Client: My target is a type II toxin-antitoxin system HicB family antitoxin from Lactobacillaceae: MKYLYYALFTENEQGQYEVEFPDFSPHVATFGNNMSDALKMARDALSGYLLVLEDPDDSLPPTTPPGKITIPQNSLLIPIEVDTTLAREREENILVKKR

My starting design is an 89-residue minibinder: MKKVKVTIRLYKKGDINVAMLILQFPDGDPLQQFLGIKNEKDLEIAVKYFRRILKRYKDEIVEAKLVIGENFSDLDIPEKMWELIKEVQ

In silico complex, binder last:
Amino acid sequence: MKYLYYALFTENEQGQYEVEFPDFSPHVATFGNNMSDALKMARDALSGYLLVLEDPDDSLPPTTPPGKITIPQNSLLIPIEVDTTLAREREENILVKKR
Amino acid sequence: MKKVKVTIRLYKKGDINVAMLILQFPDGDPLQQFLGIKNEKDLEIAVKYFRRILKRYKDEIVEAKLVIGENFSDLDIPEKMWELIKEVQ
């Protein structure tokens, strides 16, 4: 399944990014040393969160429309899309290769 | 080689209990994940989320520890996070 959620990227004085997903409970956040790294971290965090929720309970939070999300000062709203079928396959392949 | 170091850090940010998972790699930047836990359902999700990440590196972990902030008074969160630490040692 493909899912899209919006993440808030907040740049600090060192040019690093704190990433959070306003739609999630628990509130999920991650960190990247630059925009490219932060995008990778955001995809990983989103994939991990969705894989946990898909298995026992399919009550996923709705995606808040971007126009309804409050964007703090110095923050960017960035769409993050993941495919949980591909994410699940990658995790299974990692576990098999370690054997 | 087994060289990944794991820390789970618990602290309060305002009224929210924060669980921070830190993985330190020998040749790369650390992985840092933060979960804000407000209730028991959040805790259950956080435990599953951290367990999935730790399972990814299970055979590579050489050290795992739990660090509890001074103003952190919740008893259930530290207990559940300690169980995760024990699972990877």

How does it sit?

Consultant: Its third strand, from Gln32 to Gly36, forms backbone hydrogen bonds with target His27, Ala29 and Thr30. Its first helix lays Ile45, Lys48 and Tyr49 against the target helix around Val52, while binder Arg52 and Arg56 form salt bridges with target Glu91 and Asp44, respectively. All structures and outcomes here are computed, with nothing measured experimentally. Each design is compared with the baseline, the best so far.

Client: What does p.Glu60Tyr do? That binder loop residue just grazes target Lys98.

Consultant: The design ranks about the same, so the baseline stays. Tyrosine also only grazes Lys98, which probably leaves it little to contribute.

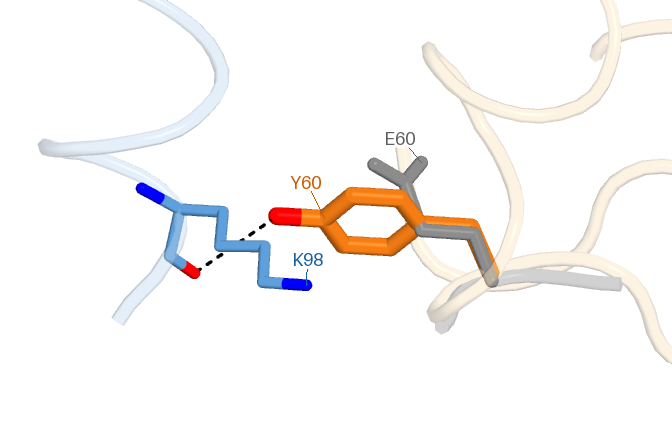
Mutation p.Glu60Tyr beside target Lys98, with the old side chain gray, the new one orange and the target blue. Throughout, dashed lines are the polar contacts of just the one model drawn; the discussion ignores those that don't recur across predictions.

Client: And p.Gln33Ser with p.Ile45Val? Binder Gln33 hydrogen-bonds to target Thr30, and Ile45 rests against target Pro26 and Leu53.

Consultant: The pair ranks far lower, with no reliable placement on the target. Both side chains shorten and may lose their reach, but their effects can't be separated.

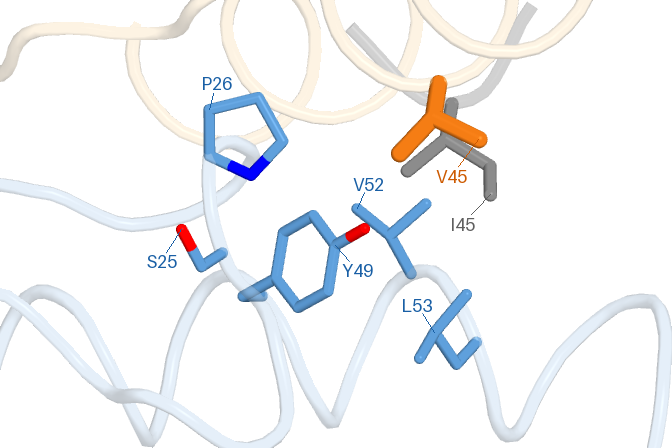
Mutation p.Ile45Val amid target Ser25, Pro26, Tyr49, Val52 and Leu53.

Client: What about p.Asp59Glu, at a binder loop position with no lasting target contact?

Consultant: It is predicted to be harmless, and isn't kept. The longer side chain brushes target Lys98, apparently too lightly to matter.

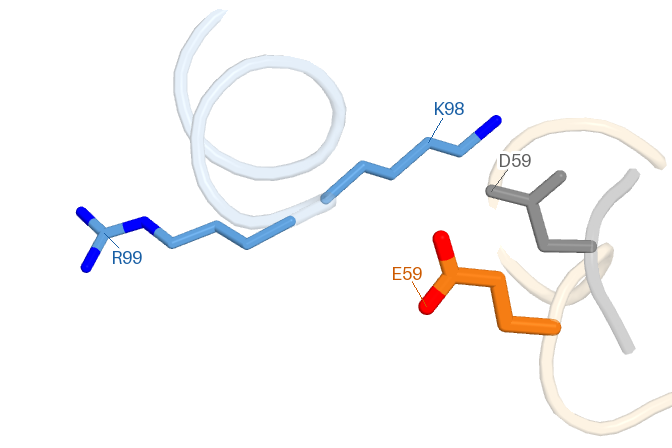
Mutation p.Asp59Glu near target Lys98 and Arg99.

Client: Binder loop residue Asp29 hydrogen-bonds to target Asn33. How does p.Asp29Leu fare?

Consultant: It ranks about level, leaving the baseline unchanged. Leucine lies against target Asn33 and Asp37, so packing may offset the lost bond.

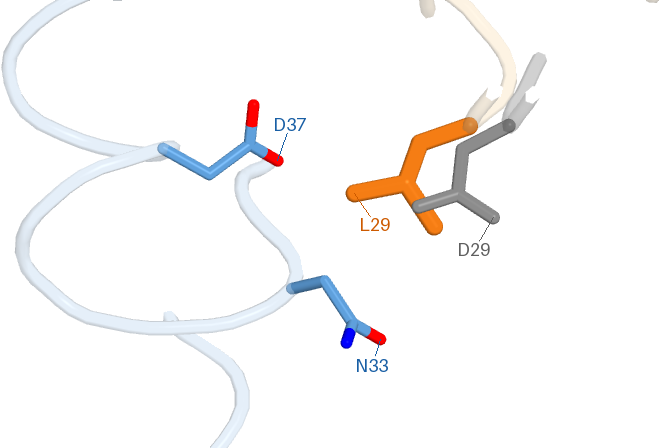
Mutation p.Asp29Leu with target Asn33 and Asp37.

Client: Suppose p.Asp29Leu comes with p.Arg52Gln and p.Lys55Leu? Besides its salt bridge, binder Arg52 touches target Leu51 and Val52, while Lys55 meets target Leu95.

Consultant: That is a far poorer predicted binder, without a dependable pose. Since p.Asp29Leu alone is tolerated, suspicion falls on the helix mutations, perhaps through losing the bridge to target Glu91.

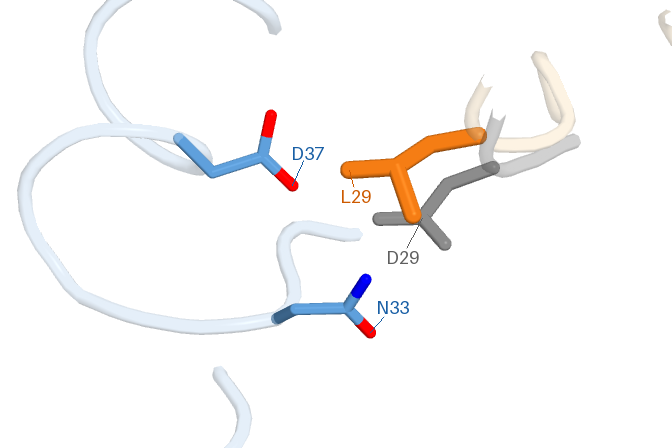
Mutation p.Asp29Leu near target Asn33 and Asp37, with the variant laid onto the earlier design's pose.

Client: How about p.Gln32Leu, p.Lys38Leu and p.Lys48Leu? Binder Gln32 has a backbone hydrogen bond with target Thr30, loop residue Lys38 skims target Ser25, and Lys48 leans on target Val52.

Consultant: Together they are predicted to impair binding greatly. No clear pose emerges, so contacts can't explain why this trade of polar residues for leucines costs so much.

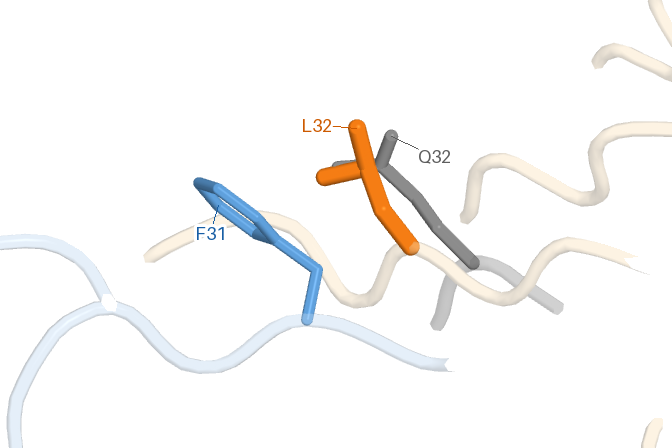
Mutation p.Gln32Leu beside target Phe31.

Client: What of p.Asp42Ile with p.Tyr49Trp? In the binder helix, Asp42 hydrogen-bonds to target Ser25 and touches Pro26, while binder Tyr49 covers target Gly48, Tyr49 and Val52.

Consultant: The design ranks far lower, and its placement is uncertain. Either branched isoleucine or the larger tryptophan ring might crowd the interface.

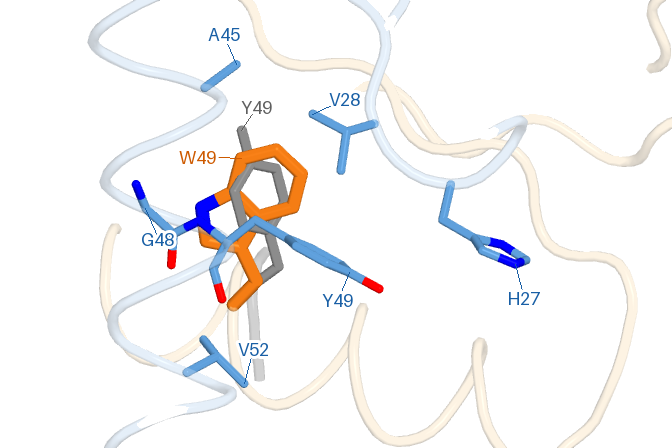
Mutation p.Tyr49Trp facing target Ala45, Gly48, Tyr49 and Val52.

Client: And p.Phe34Thr, p.Gly36Leu and p.Arg52Ser? Binder Phe34 and Gly36 pair backbones with target Ala29 and His27, and Arg52 bridges to target Glu91.

Consultant: The set is predicted to be very harmful, with no settled pose. A side chain at position 36 could obstruct strand pairing, and serine can't form the salt bridge, but no cause is isolated.

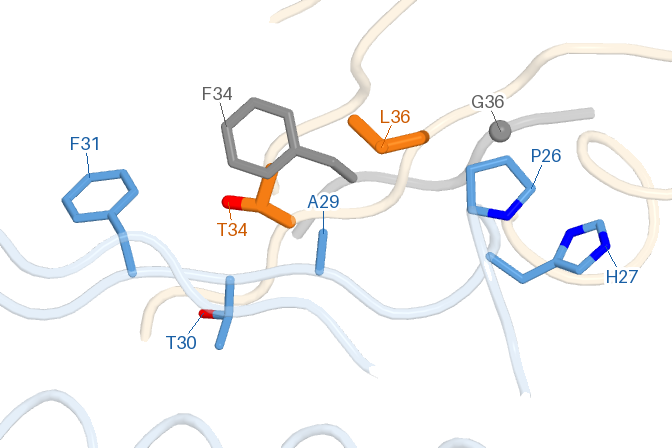
Mutations p.Phe34Thr and p.Gly36Leu along target Pro26, His27, Ala29, Thr30 and Phe31.

Client: What about p.Gly36Met, p.Asp42His and p.Arg52His, where the old residues bond with target His27, Ser25 and Glu91, respectively?

Consultant: This also ranks far lower and can't be placed reliably. Added bulk near the target loop or a lost salt bridge could be responsible.

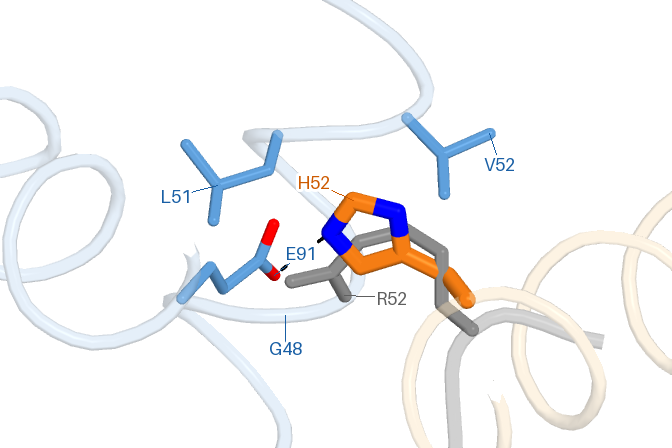
Mutation p.Arg52His near target Gly48, Leu51, Val52 and Glu91.

Client: And p.Asp42Phe alone, replacing the aspartate that meets target Ser25 and Pro26?

Consultant: It makes a far poorer predicted binder. There is no trustworthy pose, though a large ring plausibly fits badly beside that target loop.

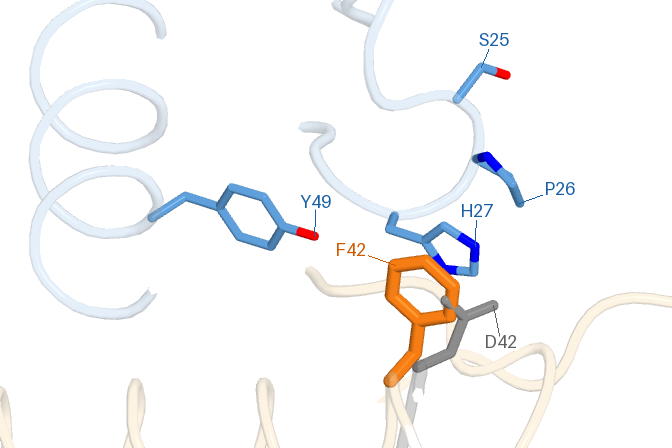
Mutation p.Asp42Phe beside target Ser25, Pro26, His27 and Tyr49.

Client: What does p.Gln33Tyr do, at the strand position that hydrogen-bonds to target Thr30?

Consultant: It ranks far higher and becomes the baseline. Tyr33 lies against target Met41, Asp44 and Ala45 and hydrogen-bonds to Asp44. The ring probably supplies nonpolar packing on this helix while its hydroxyl suits the acid. Binder Ile16, Leu31 and Leu35 also gain contacts with target Pro26, Met41 and Tyr49, respectively, although binder Asp42 loses its contacts and Gly36 its backbone pairing.

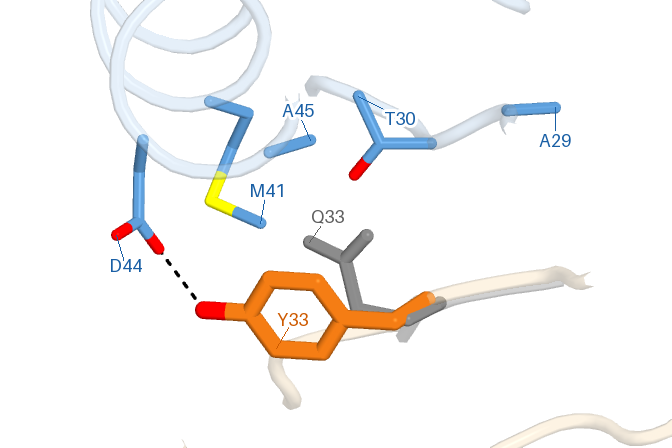
Mutation p.Gln33Tyr with target Ala29, Thr30, Met41, Asp44 and Ala45.

Client: On that baseline, what about p.Tyr49Phe with p.Lys55Arg? Binder Tyr49 now hydrogen-bonds to the backbone of target Ala45 and covers target Gly48, Tyr49 and Val52. Lys55 hardly reaches target Leu95.

Consultant: The pair is predicted to improve binding, and both carry forward. Phe49 sits on target Ala45, Gly48 and Tyr49, while Arg55 only brushes Leu95. Binder Gly36 regains backbone pairing with target His27, and binder Asp42 hydrogen-bonds to that histidine. A purely nonpolar ring may suit this patch better, though neither mutation appears alone.

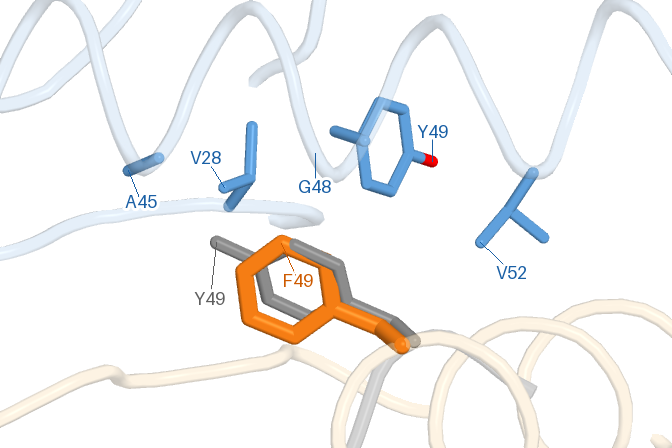
Mutation p.Tyr49Phe facing target Val28, Ala45, Gly48, Tyr49 and Val52.

Client: And p.Ile16Val, p.Leu31Lys and p.Lys38Glu? Binder Ile16, in the second strand, and Lys38 both touch target Pro26, while Leu31, in the third, meets target Met41.

Consultant: This is a better predicted binder, so all three join the baseline. Val16 and Lys31 keep those contacts, and Glu38 hydrogen-bonds to target His27. That bond may help, but the credit belongs to the group. The gain comes despite binder Asp29 now lying near the similarly charged target Asp37.

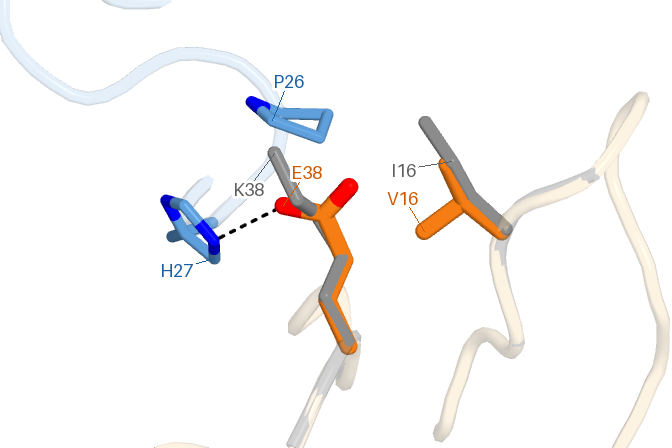
Mutations p.Lys38Glu and p.Ile16Val beside target Pro26 and His27.

Client: What of p.Tyr33His, p.Ile45Val and p.Lys48Phe? Binder Tyr33 engages target Met41, Asp44 and Ala45; Ile45 touches target Tyr49, Val52 and Leu53; and Lys48 meets Val52.

Consultant: The design ranks far lower, and the pose shifts. Val45 and Phe48 keep the same partners, whereas His33 hydrogen-bonds to target Thr30 and loses Asp44. That loss is a plausible cause, given tyrosine's effect alone, though the other mutations may contribute.

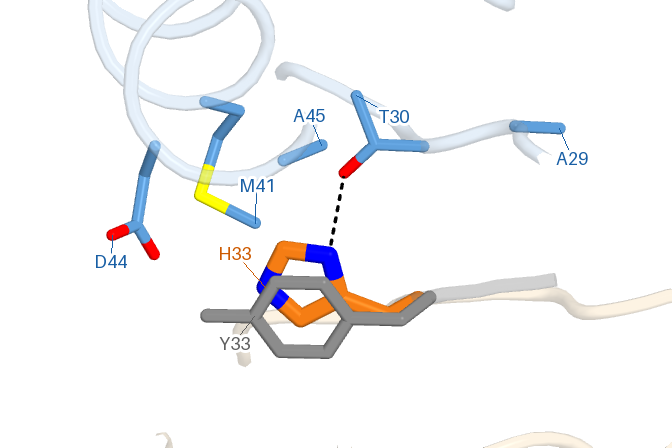
Mutation p.Tyr33His with target Ala29, Thr30, Met41, Asp44 and Ala45.

Client: How does p.Asp42Gly fare, with binder Asp42 now hydrogen-bonded to target His27?

Consultant: It is predicted to be harmless, and the baseline stays. Glycine makes no lasting contact, so the bond seems dispensable. Phenylalanine's penalty here may therefore reflect bulk, although the baselines differ.

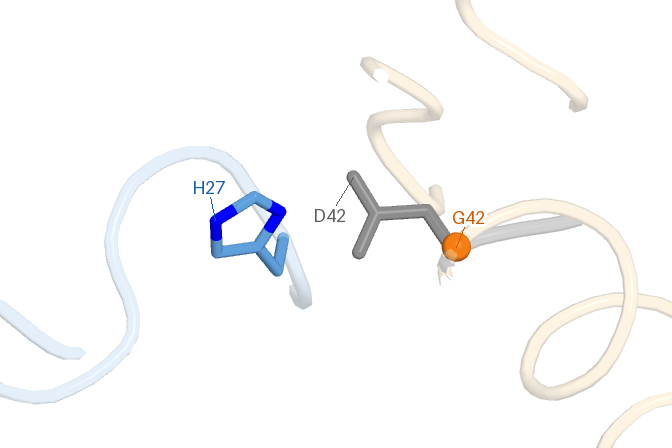
Mutation p.Asp42Gly beside target His27.

Client: And p.Phe34Met, p.Phe49Glu and p.Arg56Leu? Binder Phe34 lies along target Ala29 and Thr30, Phe49 covers target Ala45, Gly48 and Tyr49, and Arg56 bridges to target Asp44.

Consultant: The combination ranks lower. Met34 preserves the strand contacts, but Glu49 touches only target Gly48 and Val52. Leu56 trades its bridge for contacts with target Glu91, Ile94, Leu95 and Lys98, while binder Lys31 pairs with Asp44 instead. A charge on the nonpolar patch may be the cost, but it isn't isolated.

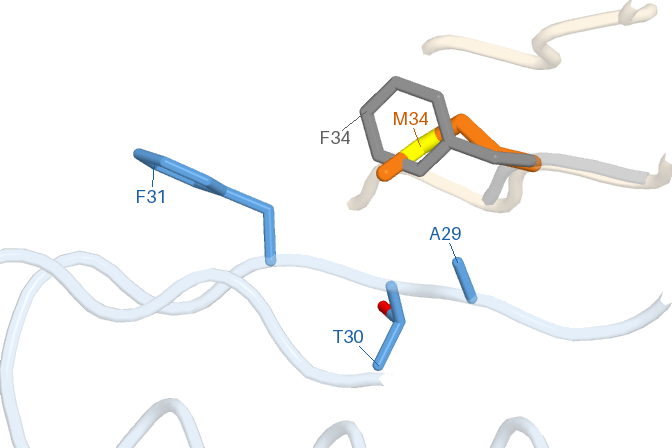
Mutation p.Phe34Met along target Ala29, Thr30 and Phe31.

Client: Which design is best overall?

Consultant: The one carrying p.Ile16Val, p.Leu31Lys, p.Gln33Tyr, p.Lys38Glu, p.Tyr49Phe and p.Lys55Arg. It ranks far higher than the start, with a confidently predicted interface: MKKVKVTIRLYKKGDVNVAMLILQFPDGDPKQYFLGIENEKDLEIAVKFFRRILRRYKDEIVEAKLVIGENFSDLDIPEKMWELIKEVQ

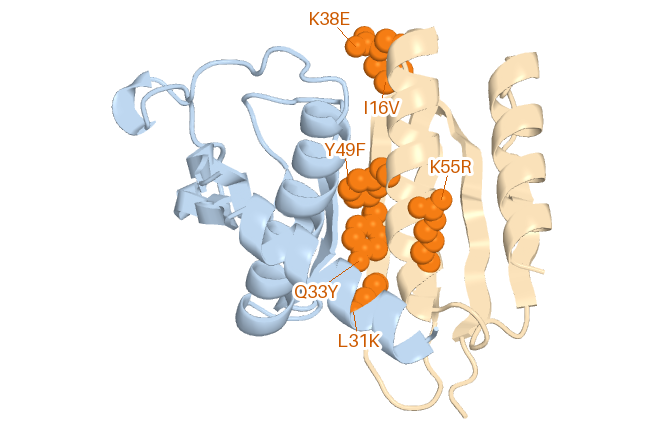
The whole final complex, with the target pale blue, the binder pale orange and side chains that differ from the start as orange spheres.

Client: So what does this target want from a binder?

Consultant: The predictions favor a binder strand paired with the target backbone through Phe34 and Gly36, carrying tyrosine at 33 to reach target Met41, Asp44 and Ala45. That tyrosine has the clearest support. On the binder helix, they favor nonpolar Ile45 and Phe49 around target Tyr49, and arginines at 52 and 56 for target Glu91 and Asp44. Binder Glu38 offers target His27 a polar partner. These latter preferences rest on grouped mutations.

Binder positions 29, 59 and 60 tolerate the substitutions tried. The predictions argue against a bulky ring at 42 and, less directly, against large side chains at 36, smaller ones at 33 or 45, a charge at 49, or giving up Arg52.